Interface mutations in a nanobody designed against a carrier domain

A serine at the start of a helix, within an Asp-Ser-Ile motif, is the most distinctive residue of the binding site on the target, a carrier domain-containing protein. Around it lie acidic side chains and a hydrophobic patch formed by helices and loops. All structures and outcomes described here are computed predictions rather than measurements, and real binding may differ.

Target sequence: MNDLEKELAALMIGELNLEDIQLDALTADTPLYGEGFGLDSIDILEVALLISKKYGFELRSGDPDNQKIFASLGSLAAYVAEHRTR

Starting nanobody sequence: EVQLVESGGGVVQPGGSLRLSCAASGFTFSLSDMSWVRQAPGKGPEWVSWIGGILGNTFYADSVKGRFTISRDNSKNTLYLQMNSLRPEDTALYYCARDITRRGRHYIDYSSQGTLVTVSS

The two are predicted to dock like this:
Amino acid sequence: MNDLEKELAALMIGELNLEDIQLDALTADTPLYGEGFGLDSIDILEVALLISKKYGFELRSGDPDNQKIFASLGSLAAYVAEHRTR
Amino acid sequence: EVQLVESGGGVVQPGGSLRLSCAASGFTFSLSDMSWVRQAPGKGPEWVSWIGGILGNTFYADSVKGRFTISRDNSKNTLYLQMNSLRPEDTALYYCARDITRRGRHYIDYSSQGTLVTVSS
Repeated sequence: MNDLEKELAALMIGELNLEDIQLDALTADTPLYGEGFGLDSIDILEVALLISKKYGFELRSGDPDNQKIFASLGSLAAYVAEHRTR
Repeated sequence: EVQLVESGGGVVQPGGSLRLSCAASGFTFSLSDMSWVRQAPGKGPEWVSWIGGILGNTFYADSVKGRFTISRDNSKNTLYLQMNSLRPEDTALYYCARDITRRGRHYIDYSSQGTLVTVSS
């Protein structure tokens, strides 16, 4: 995992209180929704709000790309890297 | 205050189609997960379909899969249910609901009053 992927993983584990997730067992391909991190729709909303605030960009709800963006740790990190303003 | 106002119900023959609409106000519709629920005469409520706010992903009860399509238009704060190939057993009061899904559980905190759909020859 690159530095941003590690940062995002730590952020999600801490903010969502994901006690069963070990940072050192994660990969860029780890799924977010339903598997891997095991996030539900409330967790996804919380992640969307957290990253928008922390990295200074907006996500559009219902955007067809959101399913790809939130597919894995790596896809989320790549999107953040591309769109962050801070 | 949260308001959900549905429309589009009516009487239709078996094999017909109807489109239900649900106008939402009083909350951030685009971020909210939404569901359609139905209640047949003399029966308990049955969850029909769900659509996510952020992801836009959809789920359907097995009884309607392939026949019903849930959709939303966030610019109009409106939820839709396209019902095709209707059967007499689809006859029910249909209502839209704001649905908070947590760890696979649905929590409906607001719902509309309902619109009657009758499928009969």

Numbering is sequential along each chain and follows no antibody scheme. In the starting model, binder Ile54 and Leu55, in CDR2, rest on the hydrophobic patch. Binder Asp33 and Trp50 meet the motif serine, target Ser41, while CDR3 reaches target Asp40, Ile42 and Asp43. Every mutation is in the binder, and each mutant is built on the running best, initially the starting design.

(1) For asparagine in place of Asp33, the predicted effect on binding is unfavorable. Asp33, in CDR1, hydrogen-bonds to target Ser41, and the mutant cannot be placed reliably on the target. Asparagine is similar in size but uncharged, so in this background it may be a weaker partner for the serine hydroxyl. The starting design is retained.

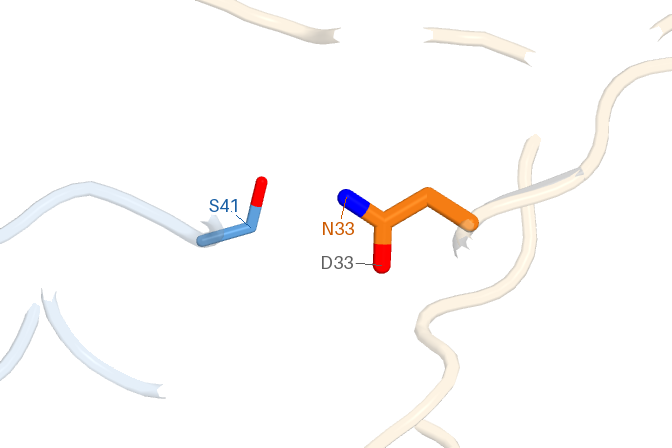
Asparagine in place of Asp33 near target Ser41, laid onto the earlier design's pose, with the old side chain gray, the new one orange and the target residue blue. Dashes in these pictures mark polar contacts in a single prediction; the discussion ignores those that don't recur across predictions.

(2) Consider glutamine in place of Ile54 together with tyrosine in place of Asn57. Relative to the running best, the predicted affinity is lowered. Ile54 lies against target Ile44, Leu45 and Ala48, whereas Asn57 only grazes target Tyr33 and Gln67. The mutant has no dependable binding geometry. A polar amide plausibly suits the aliphatic surface poorly, but the two mutations are not separated, and neither is kept.

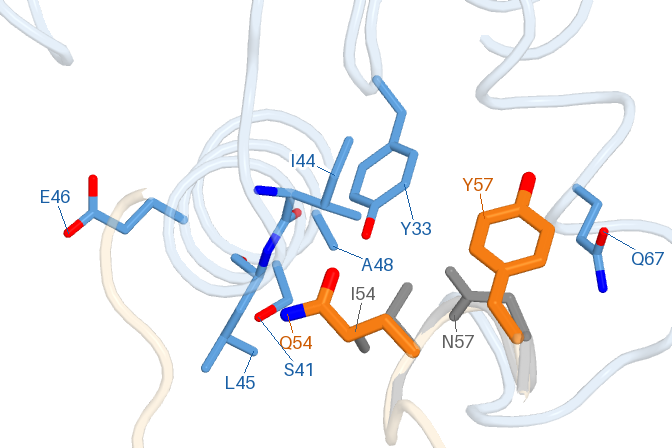
Glutamine in place of Ile54 and tyrosine in place of Asn57, laid onto the earlier pose, with target Tyr33, Ile44, Leu45, Ala48 and Gln67.

(3) The mutant with glutamine in place of Ser30 is set against the running best, and its modelled binding is inferior. Ser30, in CDR1, hydrogen-bonds through its backbone to target Ser61. Glutamine has the same backbone and the mutant's placement is uncertain, so the contacts do not explain the loss. Ser30 stays.

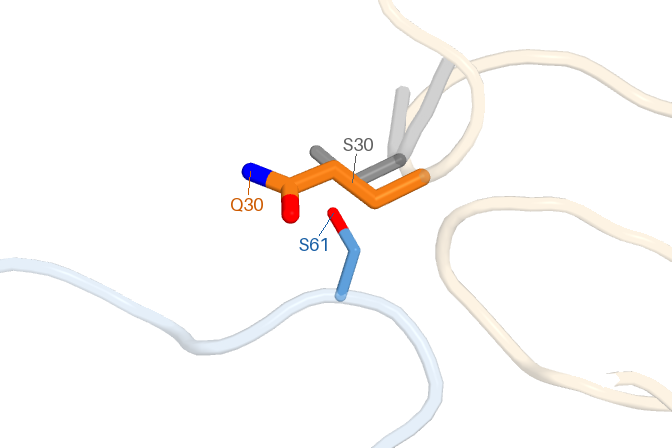
Glutamine in place of Ser30, beside target Ser61.

(4) With asparagine in place of Asp33 and phenylalanine in place of Ile54, the binder is expected to hold the target less firmly. The mutations alter both the partner of target Ser41 and the side chain covering target Ile44, Leu45 and Ala48, and no reliable complex emerges. Since Asn33 alone is already unfavorable in this background, the result says little about phenylalanine. The pair is dropped.

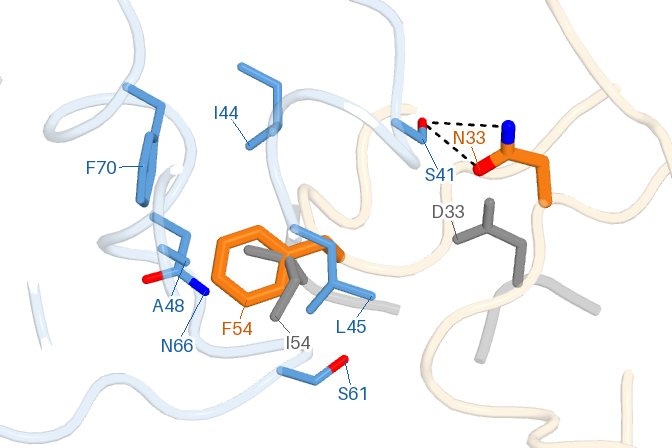
Phenylalanine in place of Ile54 and asparagine in place of Asp33, with target Ser41, Ile44, Leu45, Ala48 and Phe70.

(5) The next mutant carries glutamine in place of Ser30, asparagine in place of Asp33 and phenylalanine in place of Ile54, and its predicted binding is impaired. The original residues engage target Ser61, Ser41 and the hydrophobic patch, respectively; the model is too uncertain to assign new contacts. The first two mutations are each unfavorable alone and could account for the result. The starting design remains the running best.

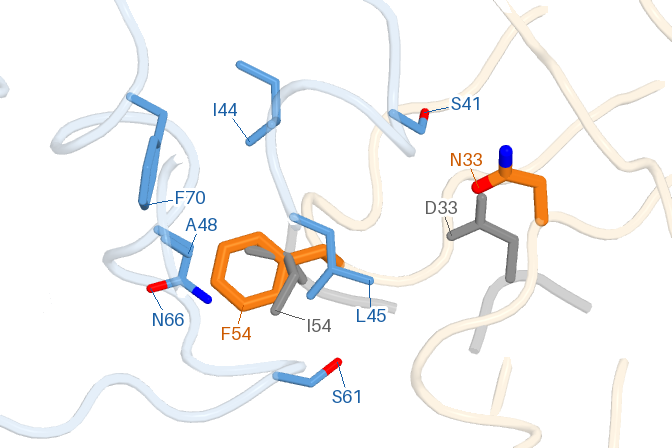
Phenylalanine in place of Ile54 and asparagine in place of Asp33 in the triple mutant, with target Ser41, Ile44, Leu45, Ser61 and Asn66.

(6) Against the running best, glutamate in place of Leu31, phenylalanine in place of Ile54 and serine in place of Thr101 are together predicted to give a better binder. Phe54 keeps the contacts with target Ile44, Leu45 and Ala48 and extends its packing to target Leu59, Ser61, Asn66 and Phe70. Its backbone still hydrogen-bonds to target Gly62 and Asn66. Glu31 gives up target Leu45 and merely brushes target Ser61, while Ser101 loses threonine's faint contact with the serine motif. Elsewhere, binder Phe59 settles against target Tyr33, and binder Ser30 loses its hydrogen bond. Fuller occupation of the hydrophobic patch by the aromatic ring is a plausible explanation, although no mutant isolates it. All three mutations are carried forward.

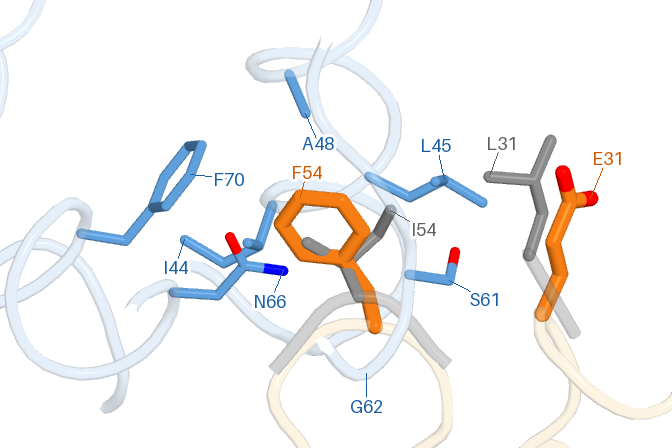
Phenylalanine in place of Ile54 and glutamate in place of Leu31, with target Ile44, Leu45, Ala48, Ser61, Gly62, Asn66 and Phe70.

(7) For asparagine in place of Asp33 on this new background, the computed effect on binding is strongly unfavorable. Aspartate still hydrogen-bonds to target Ser41 in the running best, whereas the mutant finds no well-defined position. The three mutations just adopted evidently do not make up for exchanging this carboxylate for an amide, and the mutant is set aside.

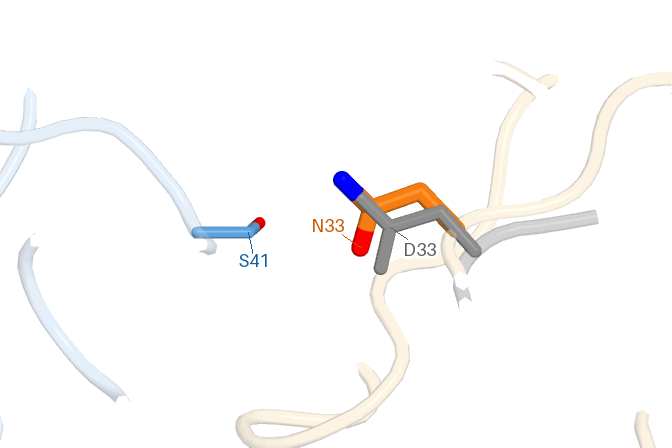
Asparagine in place of Asp33, beside target Ser41.

(8) Consider glutamate in place of Leu55, leucine in place of Phe59 and histidine in place of Arg102. The predicted affinity is greatly lowered. Leu55 nestles among target Tyr33, Ile44, Asn66, Gln67 and Phe70, binder Phe59 leans on target Tyr33, and Arg102 forms salt bridges with target Asp40 and Asp43. No trustworthy arrangement is obtained for the mutant. A carboxylate in the largely nonpolar surroundings of Leu55 is probably costly, though the other mutations may contribute. None is kept.

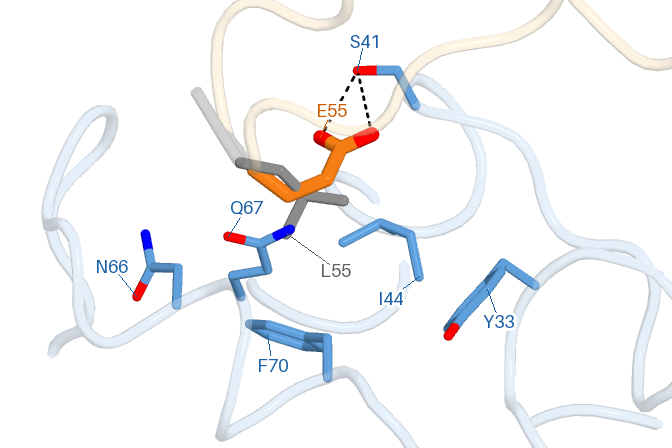
Glutamate in place of Leu55, with target Tyr33, Ile44, Asn66, Gln67 and Phe70.

(9) The mutant with serine in place of Gly56 is set against the running best, and its predicted binding is superior. Gly56, in CDR2, skims target Gln67, and serine adds only a glancing contact with target Gly62. Binder Glu31 now rests on target Leu45, while binder Gly53 loses its backbone hydrogen bond with target Gly62. Direct contacts do not explain the gain; serine, being less flexible than glycine, may adjust the loop. This mutant becomes the running best.

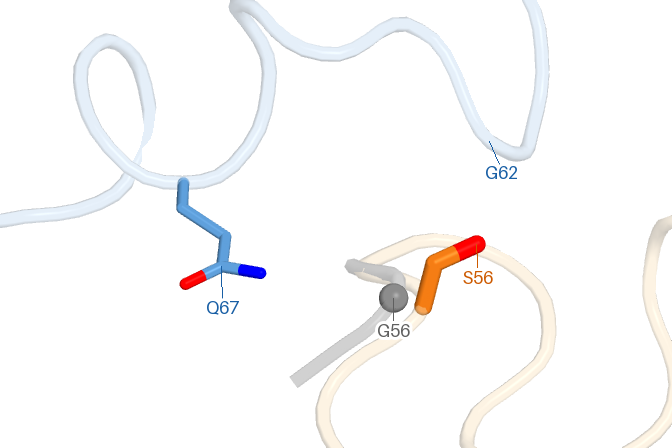
Serine in place of Gly56, with target Gly62 and Gln67.

(10) With leucine in place of Asn57, methionine in place of Ile100 and tyrosine in place of Arg103, the binder is predicted to hold the target far less firmly. Asn57 and Ile100 make only marginal contacts. Arg103, in CDR3, hydrogen-bonds to the backbone of target Gly38, lies along target Asp40 and forms a salt bridge with target Asp43. The mutant's own contacts cannot be established. Losing this positive charge beside the acidic residues is a reasonable but unisolated cause. The running best is unchanged.

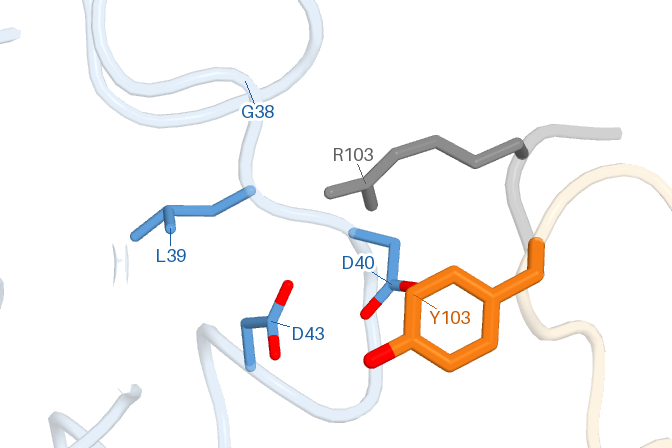
Tyrosine in place of Arg103, laid onto the earlier pose, with target Gly38, Leu39, Asp40 and Asp43.

(11) In the mutant with leucine in place of Asp33 and valine in place of Leu55, modelled binding is severely impaired. A leucine side chain cannot reproduce the hydrogen bond to target Ser41. Valine is shorter than Leu55 and may fail to span target Tyr33, Ile44 and Phe70. With no credible complex to inspect, either or both may be responsible, and both are discarded.

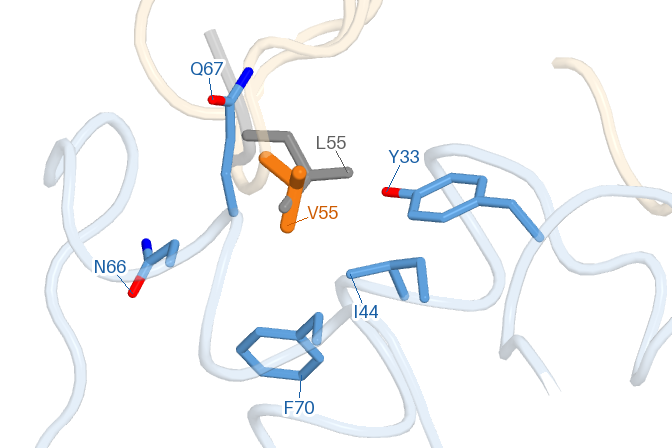
Valine in place of Leu55, with target Tyr33, Ile44, Asn66, Gln67 and Phe70.

(12) Against the running best, aspartate in place of Glu31 is predicted to yield a better binder. Aspartate preserves the contact with target Leu45 and adds a hydrogen bond to target Ser61. The backbone hydrogen bond between binder Gly53 and target Gly62 also returns. Because the charge is the same, the shorter side chain probably positions its carboxylate better against this target loop. Asp31 is carried forward.

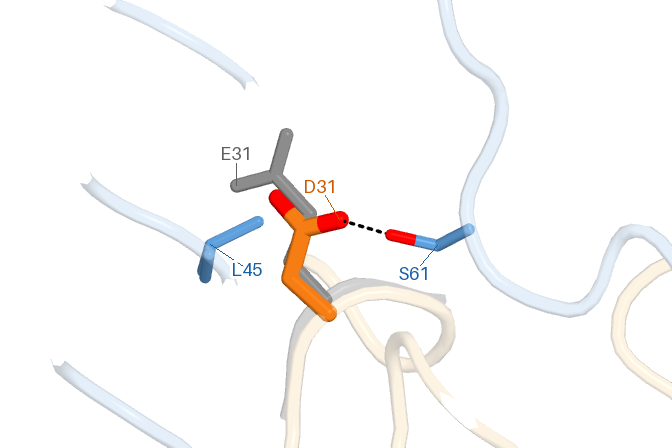
Aspartate in place of Glu31, with target Leu45 and Ser61.

(13) For asparagine in place of Asp33 combined with histidine in place of Arg102, the predicted effect on binding is favorable. Asn33 maintains the hydrogen bond to target Ser41. His102 stays against target Asp40 and Ile42, exchanging the salt bridges with target Asp40 and Asp43 for a hydrogen bond to Asp40. New hydrogen bonds join binder Asn57 to target Tyr33 and binder Arg103 to the backbone of target Leu16. The contrast with mutants 1 and 7 suggests that Asn33 depends on context: removing a negative and a positive charge together may preserve electrostatic balance, or Asp31 and Ser56 may make the amide tolerable. Both mutations are adopted, and neither can be credited alone.

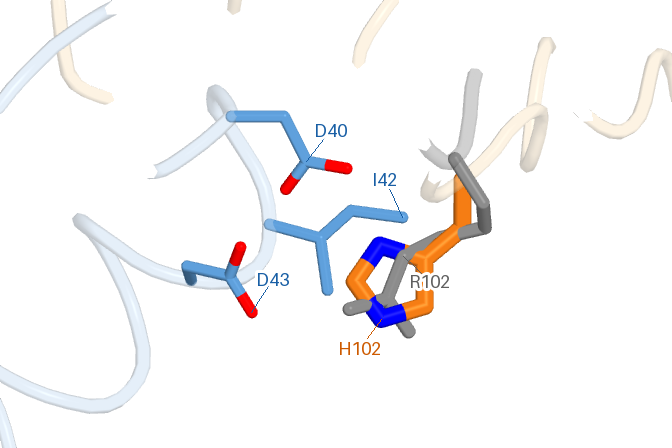
Histidine in place of Arg102, with target Asp40, Ile42 and Asp43.

(14) Consider again glutamine in place of Ser30. Relative to the running best, the predicted affinity is not appreciably raised or lowered. Serine now only just reaches target Ser61, and the longer glutamine makes fuller contact without evident benefit. The penalty seen in mutant 3 thus appears to depend on the background. Ser30 is retained.

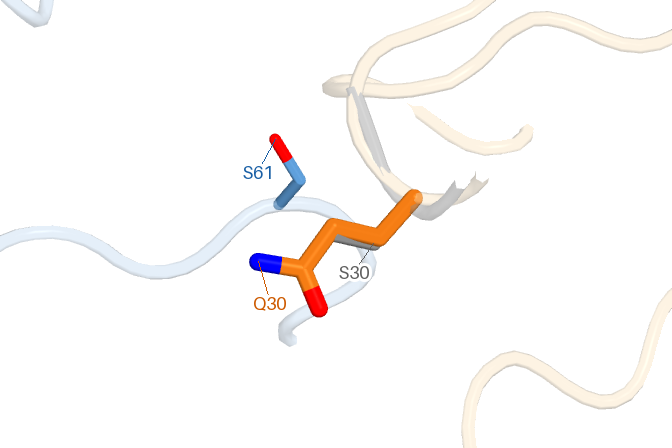
Glutamine in place of Ser30, shown with target Ser61.

(15) The mutant with glutamate in place of Arg105 is set against the running best, and its computed binding is essentially indistinguishable. Neither side chain makes a lasting contact with the target, which probably explains why this part of CDR3 tolerates a charge reversal. Arg105 stays.

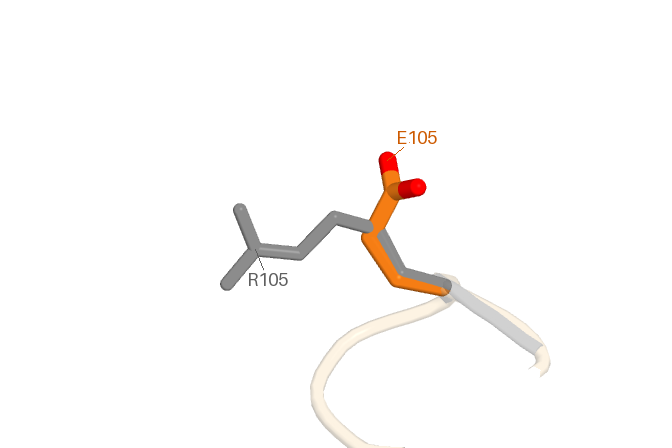
Glutamate in place of Arg105, with no target residue close enough to be drawn.

(16) With threonine in place of Ser101 and phenylalanine in place of His106, the binder is expected to hold the target more firmly. Ser101 lightly touches target Ile42, and threonine, the starting residue, also brushes target Asp40. Position 106 has no persistent target contact before or after. These contacts do not account for the gain, which may arise from the conformation of CDR3. Both mutations enter the running best.

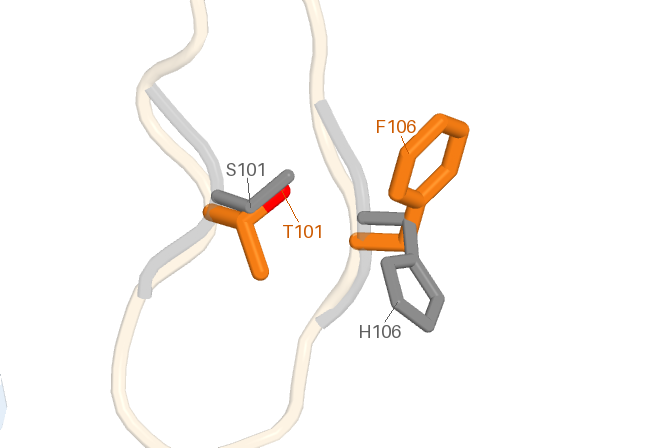
Threonine in place of Ser101 and phenylalanine in place of His106, with no target residue near enough to be drawn.

(17) In the mutant with tryptophan in place of Phe54, predicted binding is greatly impaired. Tryptophan retains much of phenylalanine's packing but loses target Ile44 and the backbone hydrogen bond with target Gly62. Binder Asp31 also parts from target Leu45. A hydrogen bond from binder Ser30 to target Ser61 and a contact between binder Leu55 and target Phe70 do not compensate. The indole appears too large to sit in the patch without disturbing its surroundings, and Phe54 is kept.

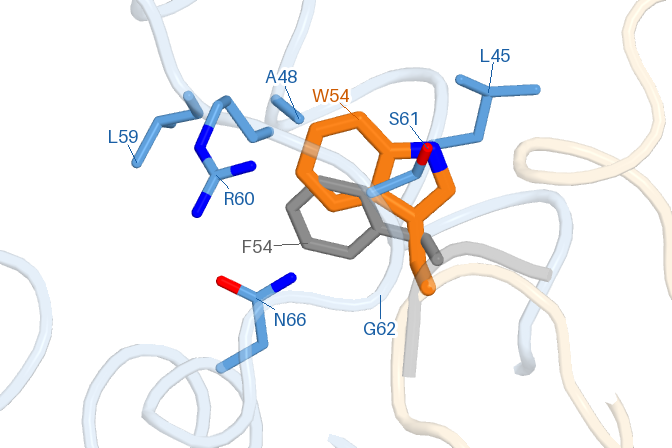
Tryptophan in place of Phe54, with target Leu45, Ala48, Leu59, Arg60, Ser61, Gly62 and Asn66.

(18) Against the running best, leucine in place of Phe54, glycine in place of Leu55 and isoleucine in place of Phe59 are predicted to leave a far poorer binder. Phe54 and Leu55 together cover the target from Tyr33 and Ile44 across to Gln67 and Phe70, while binder Phe59 only grazes target Tyr33. The mutant lacks a convincing bound arrangement. All three side chains shrink, so lost hydrophobic packing is the likely cause, though it cannot be apportioned. None is adopted.

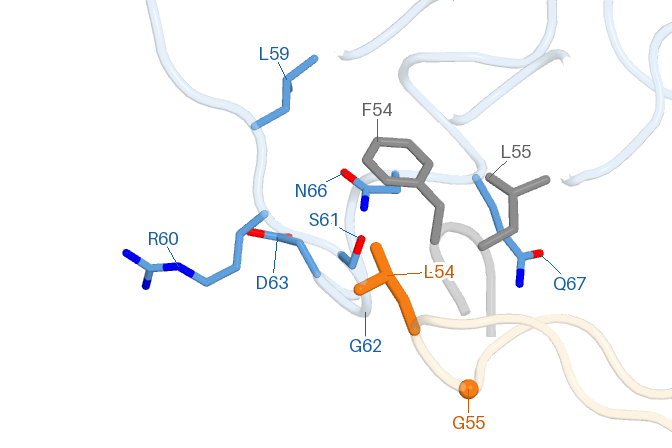
Leucine in place of Phe54 and glycine in place of Leu55, laid onto the earlier pose, with target Leu59 to Asp63, Asn66 and Gln67.

The overall best design is mutant 16, which has a confidently modelled interface and is predicted to bind far better than the starting nanobody. It differs from the start by Asp31, Asn33, Phe54, Ser56, His102 and Phe106.

Final nanobody sequence: EVQLVESGGGVVQPGGSLRLSCAASGFTFSDSNMSWVRQAPGKGPEWVSWIGGFLSNTFYADSVKGRFTISRDNSKNTLYLQMNSLRPEDTALYYCARDITHRGRFYIDYSSQGTLVTVSS

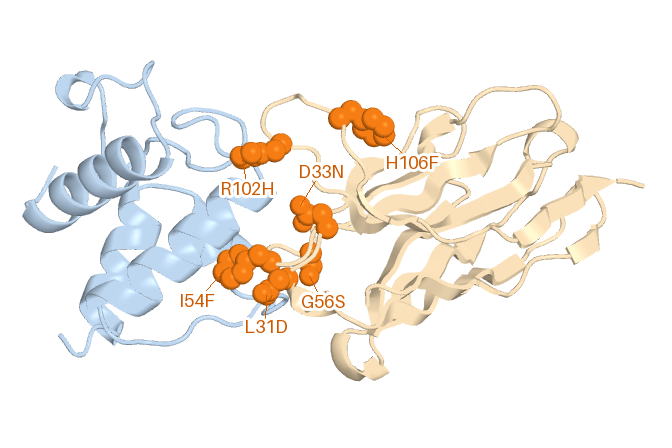
The whole final complex, with the target pale blue, the binder pale orange and the side chains that differ from the start as orange spheres.

The predictions favor a hydrophobic center at binder positions 54 and 55. Phenylalanine at 54 spans target Ile44, Leu45, Ala48, Leu59 and Phe70, and leucine at 55 extends the cover to target Tyr33. The backbone of this loop hydrogen-bonds to target Gly62, Asn66 and Gln67. Tryptophan at 54 is strongly disfavored, and the combinations that put polar or smaller side chains at either position all fare worse.

Around this center, the predictions favor polar partners. Aspartate at binder position 31 suits target Ser61 better than glutamate does. Binder position 33, alongside Trp50, calls for a hydrogen-bonding partner for target Ser41: aspartate serves, whereas asparagine is favored only in the design that also has Asp31, Ser56 and His102. Binder Asn57 hydrogen-bonds to target Tyr33, and binder His102 and Arg103 offer hydrogen bonds and positive charge to target Asp40 and Asp43. Binder Ser56, and Thr101 with Phe106, improve predicted binding with little direct contact, while the mutations tried at 30 and 105 bring no gain. On the evidence of combined mutations, the predictions also advise against a nonpolar side chain at binder position 33 and against removing the positive charge at 103.